Fitting an antibody Fv to a bacterial ASCH domain

A protein surface that mixes acidic, basic and aromatic groups poses a difficult chemical problem. Covering its nonpolar parts can favor association, but each charge buried alongside them gives up water and needs compensation. The target here, an ASCH domain-containing protein from bacteria, presented such a surface across helices, strands and loops.

Target sequence: MKTAHLVILKRPYLAAILAGSKTVEFRLTKDRRAPFGCVKSGHTLYLKQSSGPVLATATVARVHTEENLTPARIRELKSCYNNEIQGPDTYWAARENANYATLIWLKDIKKIPPRTIQKTDQRPWVVLTEKENFGLL

Starting Fv: VH: EVQLQQSGTVLARPGTSVKMSCKASGYLFDVQDMHWVKQRPGQGLEWIGSIDPKNGKTNYKQKFKGKAKLTAVTSASTAYMEVNSLTNEDSAVYYCTRDKGNGRLDYWGQGTLVTVSA VL: DIQMTQTTSSLSASLGDRVTIGCRASQDISNFLNWYQQKPDGAVRLLIYYASRLQSGVPSRFSGSGSGTHFSLTISNLEQEDIGTYFCHQGYDSPLTFGSGTKLEIK

In silico complex, binder last:
Amino acid sequence: MKTAHLVILKRPYLAAILAGSKTVEFRLTKDRRAPFGCVKSGHTLYLKQSSGPVLATATVARVHTEENLTPARIRELKSCYNNEIQGPDTYWAARENANYATLIWLKDIKKIPPRTIQKTDQRPWVVLTEKENFGLL
Amino acid sequence: EVQLQQSGTVLARPGTSVKMSCKASGYLFDVQDMHWVKQRPGQGLEWIGSIDPKNGKTNYKQKFKGKAKLTAVTSASTAYMEVNSLTNEDSAVYYCTRDKGNGRLDYWGQGTLVTVSA
Amino acid sequence: DIQMTQTTSSLSASLGDRVTIGCRASQDISNFLNWYQQKPDGAVRLLIYYASRLQSGVPSRFSGSGSGTHFSLTISNLEQEDIGTYFCHQGYDSPLTFGSGTKLEIK
């Protein structure tokens, strides 16, 4: 079984994925943490609306990662990929000092009946395991 | 502006090898896979394989494993394909093309014509 | 391997016509279906990606539809410059595969 992930998305980003306009999920972090280094082609993503249910699944088609980012490099990524990422300028401005990037190309977007899960922490990305999977596996 | 400039026409003899190039400009070469496509005279398009230019990882259609070799030099923004042990069946136009993701081959080189004759 | 079938190998139409070119995949490829145009001089360009999305710079008279296994490309108001061969292509799984092409001629 390929690894699966719980992905927390604000409503506009999840809506864009479901509509097909957002085809790349993108994460910038200051520290080395998920999804950086944790995601590979074939992995399953459970797409959860922030403060809401899991609404869809997706399959990872391709991953590109970078580290030791500079603000200049982040601007290059925006210029090349924001049509697929669909991040507003405020998203990019808030993350100009990030050190790690993960670009994730999505395929096989499937809506599912909404599933409420019990999650009390603030992690925006969770690698699912047998012990911690919120009943999704 | 994205451009993929391919090397010129090759006239080759059977049993030899040819190495052709594809020089990219106008985009982040190391982020996106480069694909190669074969077209024999009067025939359709046939996918050969792809390369991730950042780490050199390749993926080949089975019939081209051992026949084609894909490489990339990121400092020169150039992808290469070598076709060995040439036969008449290798006479074709070979295209390089950029994968914007999920098989979206959005920019194509002009093609390199290879003619193999005795 | 996923086979892509274009049953019409050539098509002849008049300027101003609406033409539709079909493509079928041997298995469900979701919407990972692309359409390419090859001009008579050999130049290839992407027209449609994700089955129905128009590539930047492509005229809006081109449109795509379908999902799963059945797809079509429609050209409305056919123009002289639309002469060429049209290929469907799946980007779903390796090896990536093309249909055999549909040659479009203007009568």
């Amino acid at each position: 079984m390929k690894t699966a992930h719980l992905v927390i998305l604000k409503r506009p980003y999840l809506a864009a994925i479901l509509a097909g306009s957002k085809t790349v999920e993108f994460r910038l972090t200051k520290d080395r943490r998920a999804p950086f280094g944790c995601v590979k082609s074939g992995h399953t993503l459970y797409l959860k609306q922030s403060s809401g249910p899991v609404l869809a699944t997706a399959t990872v088609a391709r991953v590109h990662t970078e580290e030791n980012l500079t603000p200049a490099r982040i601007r290059e990524l925006k210029s090349c990929y924001n049509n697929e990422i669909q991040g507003p300028d405020t998203y990019w401005a808030a993350r100009e000092n990030a050190n790690y990037a993960t670009l994730i190309w999505l395929k096989d977007i499937k809506k599912i009946p909404p599933r409420t899960i019990q999650k009390t922490d603030q992690r925006p990305w969770v690698v699912l395991t047998e012990k911690e999977n919120f009943g999704l596996l | 502006e994205v451009q993929l400039q391919q090397s010129g026409t090759v006239l080759a003899r059977p049993g030899t090898s040819v190495k052709m190039s594809c020089k990219a400009s106008g985009y982040l070469f190391d982020v996106q896979d480069m694909h190669w496509v074969k077209q024999r005279p009067g025939q359709g398009l046939e996918w050969i394989g792809s390369i991730d230019p950042k780490n050199g990882k390749t993926n080949y259609k089975q019939k081209f494993k051992g026949k084609a070799k894909l490489t990339a030099v990121t400092s020169a923004s150039t992808a290469y394909m070598e076709v060995n042990s040439l036969t008449n069946e290798d006479s074709a136009v070979y295209y390089c093309t950029r994968d914007k993701g999920n098989g979206r081959l959005d920019y194509w080189g002009q093609g390199t014509l290879v003619t193999v004759s005795a | 391997d996923i086979q892509m079938t274009q049953t019409t190998s050539s098509l002849s139409a008049s300027l101003g016509d609406r033409v539709t070119i079909g493509c079928r995949a041997s298995q469900d490829i979701s919407n990972f279906l692309n359409w390419y145009q090859q001009k008579p001089d050999g130049a290839v360009r992407l027209l449609i990606y994700y089955a129905s999305r128009l590539q930047s710079g492509v005229p809006s008279r081109f449109s795509g539809s379908g999902s799963g296994t059945h797809f079509s490309l429609t050209i409305s108001n056919l123009e002289q410059e639309d002469i060429g061969t049209y290929f469907c292509h799946q980007g779903y799984d390796s090896p990536l595969t093309f249909g055999s092409g549909t040659k479009l001629e203007i009568k």

Antibody residues are marked HC for the heavy chain or LC for the light chain, and all others belong to the target. Numbering is sequential along each chain and follows no antibody scheme. All structures and outcomes were computed predictions, and none was measured at the bench.

In the starting model, CDR-H1 lay against the target's helical residues from Arg73 to Tyr81 and joined CDR-H2 at Arg62 and His64. CDR-H3 reached Glu84 and Trp105, while the light chain met Gly20, Thr23, Lys107 and Asp108. Each replacement was compared with the parent sequence, meaning the best design up to that point, and only improvements were carried forward.

In trial 1, LC p.Phe32Trp was predicted to be deleterious. The phenylalanine in CDR-L1 had rested against target Lys107, whereas the tryptophan could not be placed reliably. The larger ring may have been hard to accommodate, although an uncertain structure supports no firm explanation.

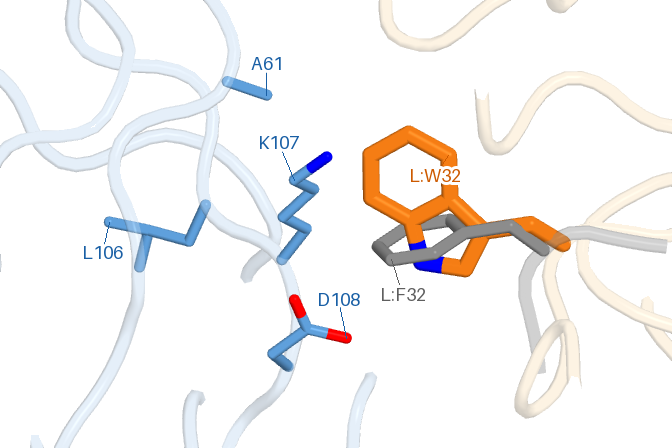
LC p.Phe32Trp is shown with the old side chain in gray, the new one in orange, and target Ala61, Leu106, Lys107 and Asp108 in blue. Dashes in these pictures mark polar contacts in a single prediction; the description keeps to bonds found in a majority of the models.

In trial 2, HC p.Asp33Leu made the modelled interaction much stronger and entered the parent sequence. This CDR-H1 position exchanged a salt bridge to target Arg62 for nonpolar contact with the same residue. Arginine offers methylene groups and a flat face as well as a charge, and HC Asp52 already paired with it, so another carboxylate may have cost more to desolvate than it returned. The gain came even though HC Asp30 now lay near the like charge of target Glu66 and HC Lys54 lost contact with His64.

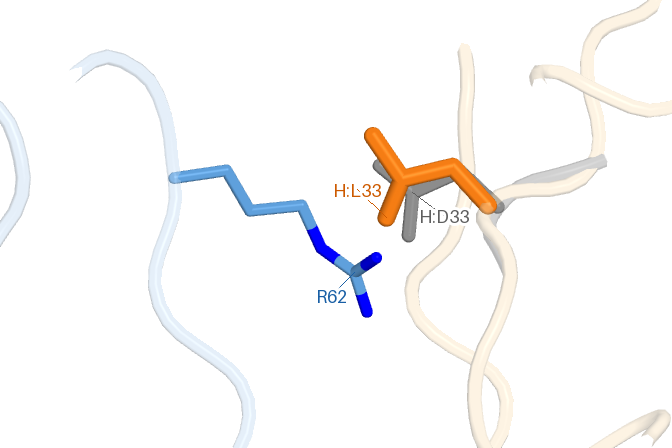
HC p.Asp33Leu is shown beside target Arg62.

Trial 3, HC p.Gly101Asp, was computed to be unfavorable. The CDR-H3 glycine had only grazed target Trp105, while aspartate lay against it and hydrogen-bonded to Thr23. HC Lys54 regained His64 but lost its bond to the Thr65 backbone. Burying a charge or restricting a flexible loop may have outweighed the added contacts.

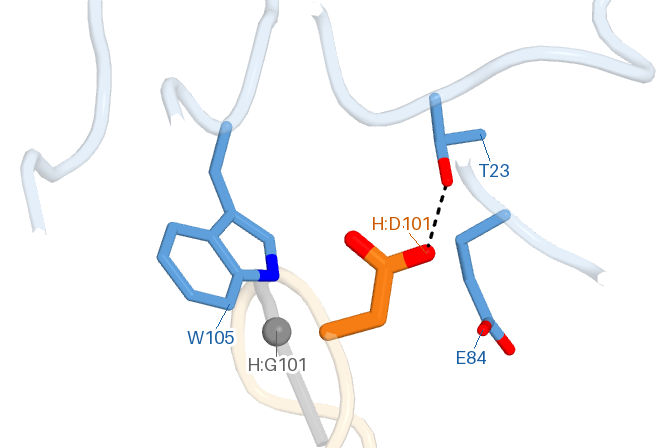
HC p.Gly101Asp is shown with target Thr23, Glu84 and Trp105.

With HC p.Leu28Tyr in trial 4, the modelled interface deteriorated sharply. Leucine in CDR-H1 had fitted against target Glu76, Leu77 and Cys80. Tyrosine instead contacted Arg73 and Glu76 and hydrogen-bonded to the latter. That polar bond was apparently a poor exchange for covering the nonpolar Leu77 and Cys80.

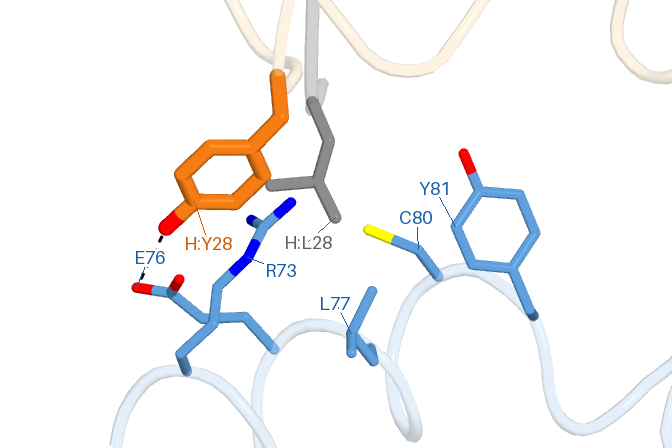
HC p.Leu28Tyr appears with target Arg73, Glu76, Leu77, Cys80 and Tyr81.

Trial 5 tested HC p.Leu33Ala, which was predicted to be strongly deleterious. Leucine had lain against target Arg62, but the methyl group of alanine scarcely reached it. Removing the original charge therefore seemed insufficient unless the side chain also filled the space beside the arginine.

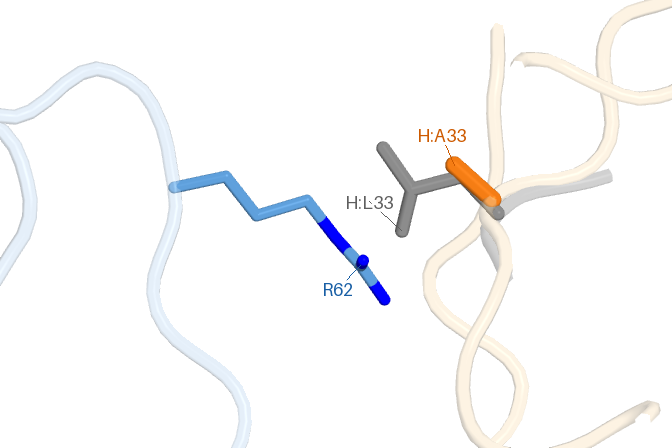
HC p.Leu33Ala is shown beside target Arg62.

In trial 6, LC p.Ser30Gly was predicted to be neutral. Neither residue at this CDR-L1 position made a persistent contact with the target, so there was little to gain or lose. Serine stayed.

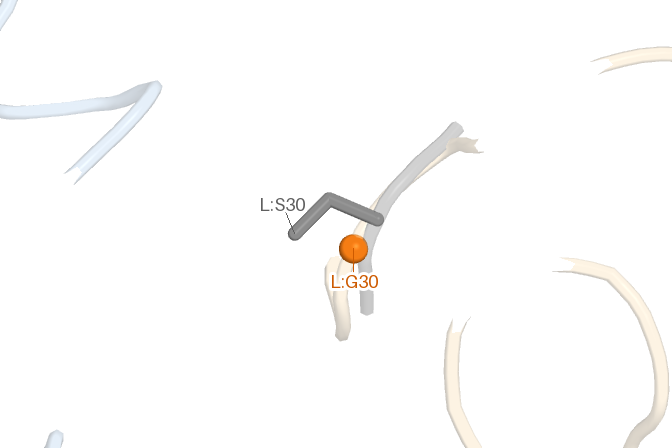
LC p.Ser30Gly is shown with no target residue near enough to draw.

HC p.Arg104Lys, in trial 7, left the modelled interaction essentially unchanged. The CDR-H3 arginine had formed a salt bridge with target Glu84, which lysine hardly reached. The bridge may have been dispensable because HC Lys100 also paired with Glu84.

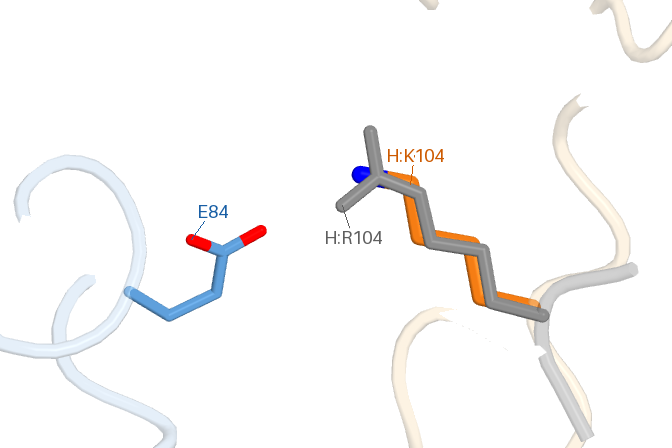
HC p.Arg104Lys appears with target Glu84.

In trial 8, HC p.Val31Ile made the modelled interaction weaker. Both residues at this CDR-H1 position hydrogen-bonded through the backbone to target Arg62 and nestled against His64 and Tyr81. The contacts did not explain the loss, though the extra methylene may have crowded a close fit.

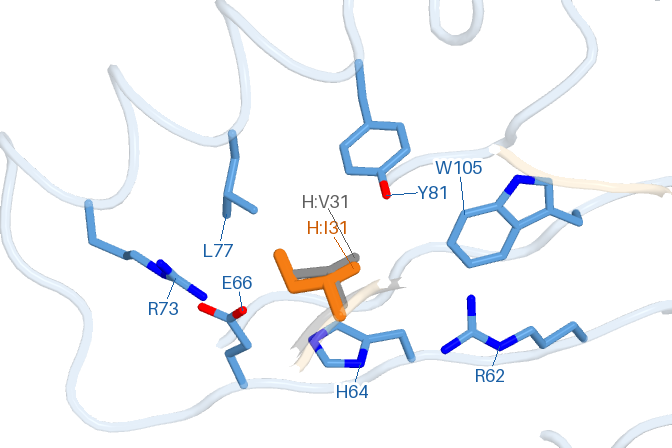
HC p.Val31Ile is shown among target residues including Arg62, His64 and Tyr81.

Trial 9, LC p.Tyr50Phe, was predicted to be beneficial and was carried forward. Either ring in CDR-L2 rested on target Thr23, and elsewhere HC Asn102 lost its hydrogen bond to the Leu106 backbone. No new contact accounted for the gain. One possibility is that the tyrosine hydroxyl had been partly shielded from water without finding a partner.

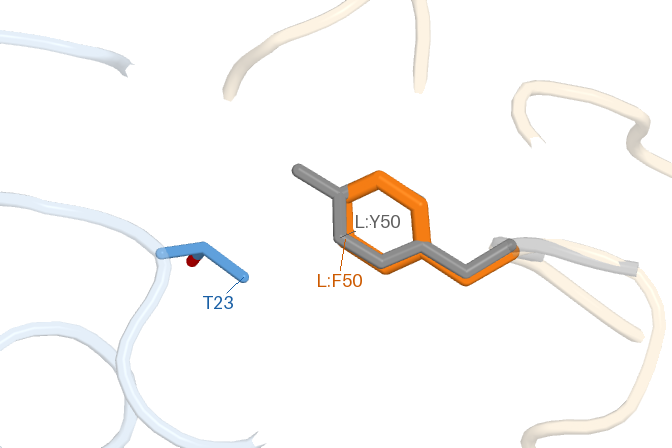
LC p.Tyr50Phe is shown beside target Thr23.

In trial 10, LC p.Phe32Glu was computed to be neutral. Phenylalanine had lain against target Lys107, whereas glutamate only brushed Leu106 and Lys107 and formed no salt bridge. The bond from HC Asn102 to Leu106 returned. Taken with the tryptophan result, this suggested that the position tolerated losing its ring better than enlarging it.

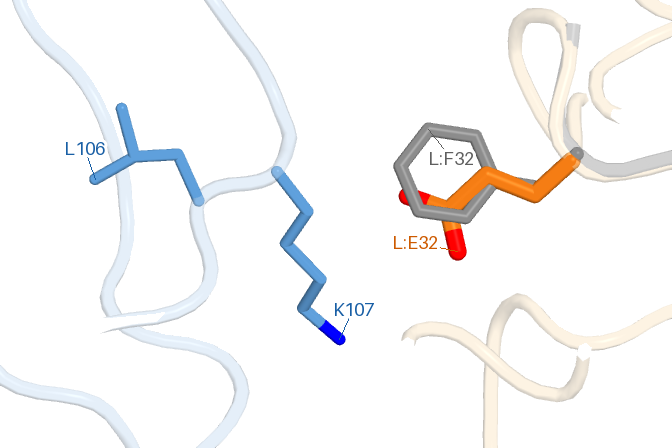
LC p.Phe32Glu appears with target Leu106 and Lys107.

With LC p.Phe50Glu in trial 11, the modelled interaction became much weaker. The ring's contact with target Thr23 gave way to glancing contacts with Gly20 and Thr23, and recovery of the bond from HC Asn102 to Leu106 did not compensate. A broad nonpolar face probably suited the threonine, with its methyl group, better than a flexible charged chain did.

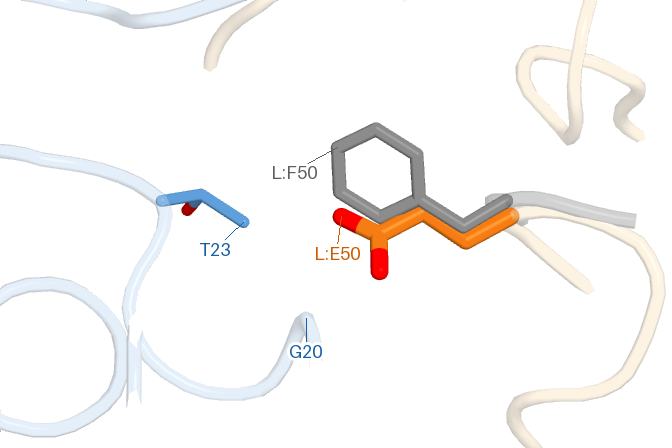
LC p.Phe50Glu is shown with target Gly20 and Thr23.

Trial 12 introduced HC p.Asp52Glu, which was computed to be unfavorable. The longer CDR-H2 side chain kept the salt bridge to target Arg62 and added a hydrogen bond to His64, but other contacts shifted. HC Gln32 gained contact with Cys80 and lost its bond to Tyr81, while HC Lys100 gained a backbone bond to Tyr81. HC Leu28 lost Leu77, and although HC Asp30 escaped Glu66, HC Lys54 approached the like charge of Arg73. The added length seemed to disturb the fit of neighboring loops.

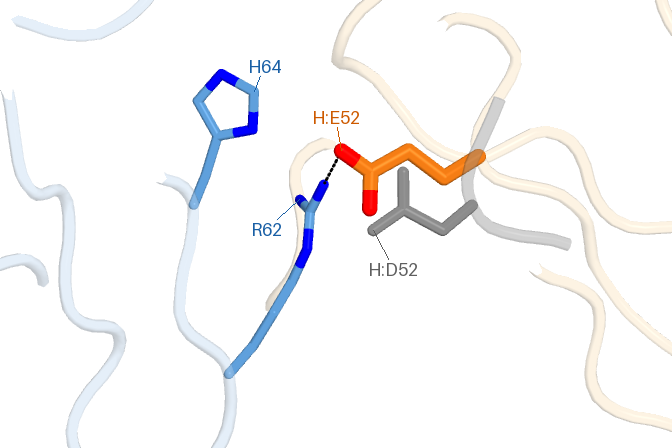
HC p.Asp52Glu appears with target Arg62 and His64.

In trial 13, LC p.Asp93Trp was predicted to be strongly deleterious. The CDR-L3 aspartate had made only marginal contact with target Lys107, and tryptophan found no lasting partner. HC Asn102 regained its bond to Leu106, but LC Tyr92 lost its backbone hydrogen bond to Lys107. Aspartate may have supported the loop's shape or provided a helpful negative charge near the lysine.

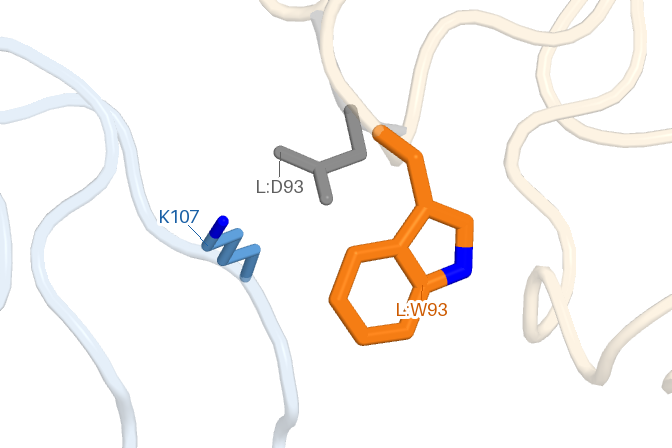
LC p.Asp93Trp is shown with target Lys107.

Trial 14, LC p.Arg53Asn, was predicted to be neutral. The CDR-L2 arginine had hydrogen-bonded to the backbone of target Gly20, while asparagine kept no stable contact. Either that bond contributed little, or its loss was offset by the return of the bond from HC Asn102 to Leu106.

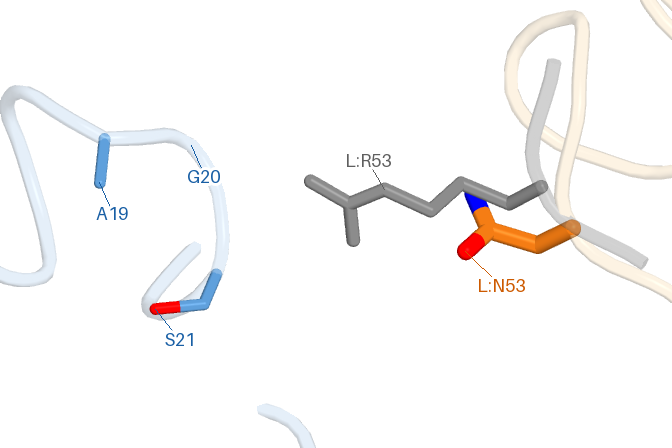
LC p.Arg53Asn appears with target Ala19, Gly20 and Ser21.

With HC p.Gln32Asp in trial 15, the modelled interface improved, and the replacement joined the parent sequence. Both residues at this CDR-H1 position touched target Tyr81 and hydrogen-bonded to it, so the contacts alone did not explain the gain. A carboxylate may have accepted a stronger bond from the phenolic hydroxyl, and the shorter chain had less freedom to lose.

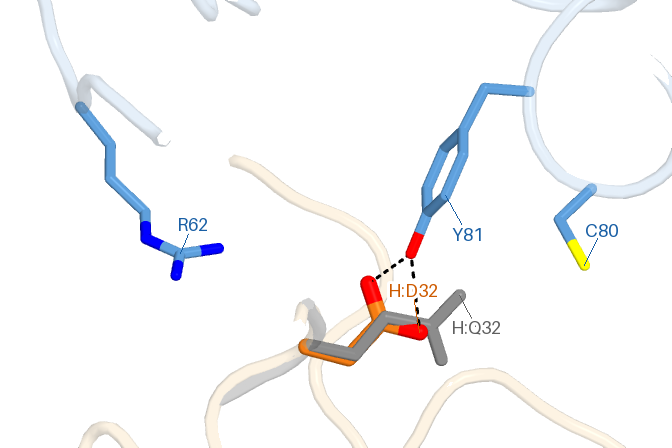
HC p.Gln32Asp is shown with target Arg62, Cys80 and Tyr81.

In trial 16, HC p.Val31Ala was computed to be unfavorable. Alanine kept valine's backbone bond to target Arg62 and its contacts with His64 and Tyr81, but HC Lys100 no longer lay against Tyr81. Since both larger and smaller residues fared worse, valine probably matched the available space best.

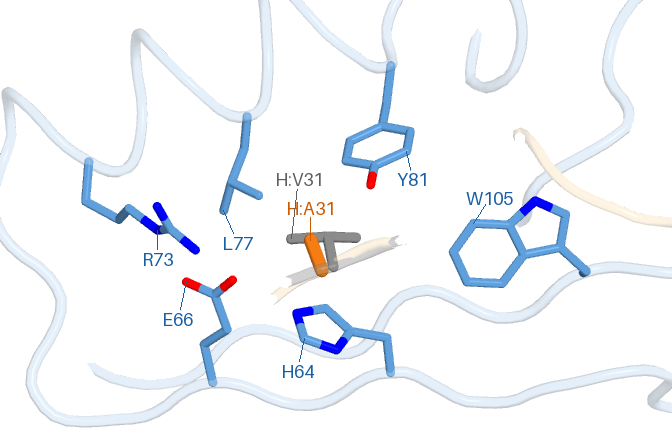
HC p.Val31Ala is shown among target residues including His64, Leu77 and Tyr81.

Trial 17 tested HC p.Leu33Asn, which was predicted to be neutral, so leucine stayed. Asparagine preserved the contact with target Arg62 and added a hydrogen bond to it. Because asparagine matched leucine while aspartate and alanine fell far short, the position appeared to need an uncharged side chain of sufficient size, which did not have to be hydrophobic.

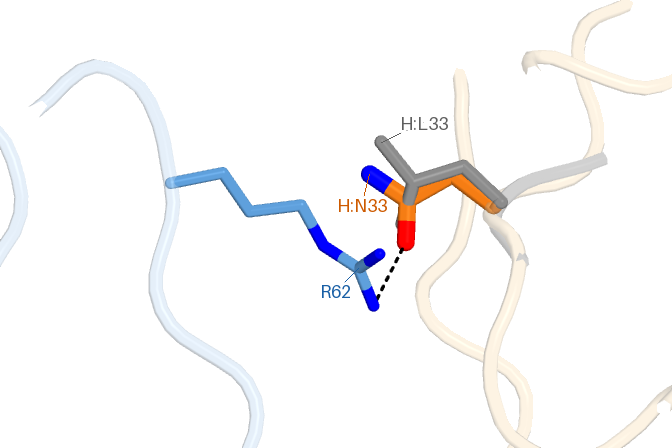
HC p.Leu33Asn is shown beside target Arg62.

The best design overall carried HC p.Gln32Asp + HC p.Asp33Leu + LC p.Tyr50Phe. Its interface was predicted with confidence, and its modelled interaction was much stronger than that of the starting Fv.

Final Fv: VH: EVQLQQSGTVLARPGTSVKMSCKASGYLFDVDLMHWVKQRPGQGLEWIGSIDPKNGKTNYKQKFKGKAKLTAVTSASTAYMEVNSLTNEDSAVYYCTRDKGNGRLDYWGQGTLVTVSA VL: DIQMTQTTSSLSASLGDRVTIGCRASQDISNFLNWYQQKPDGAVRLLIYFASRLQSGVPSRFSGSGSGTHFSLTISNLEQEDIGTYFCHQGYDSPLTFGSGTKLEIK

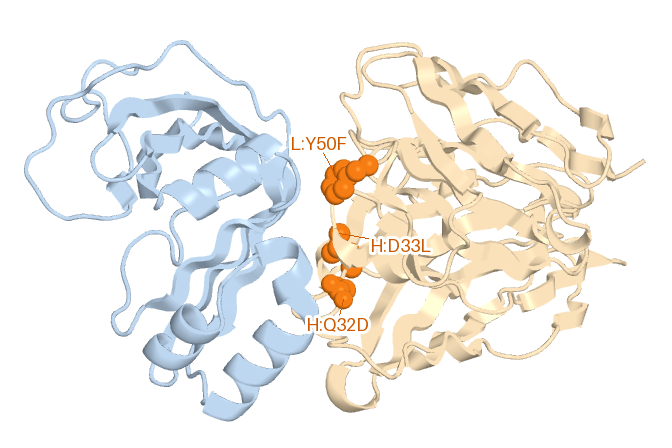
The whole final complex is shown with the target in pale blue, the Fv in pale orange, and the side chains that differ from the start as orange spheres.

Against this target, the predictions favored a closely fitted CDR-H1, with leucine at HC 28 over target Leu77 and Cys80, valine at HC 31 against His64 and Tyr81, and aspartate at HC 32 bonded to Tyr81. Target Arg62 was best served by a short acidic residue at HC 52 and a medium-sized uncharged one at HC 33. On the light chain, they favored a nonpolar ring at LC 50 against Thr23 and retention of LC Asp93, next to the backbone bond from LC Tyr92 to Lys107. LC 30, LC 53 and HC 104 tolerated the replacements tried. The predictions disfavored tyrosine at HC 28, resizing HC 31, truncating HC 33, lengthening HC 52, tryptophan at LC 32 or LC 93, and acidic residues at HC 33, HC 101 or LC 50. Matching size and charge to each position was a better guide to the modelled outcome than adding hydrogen bonds.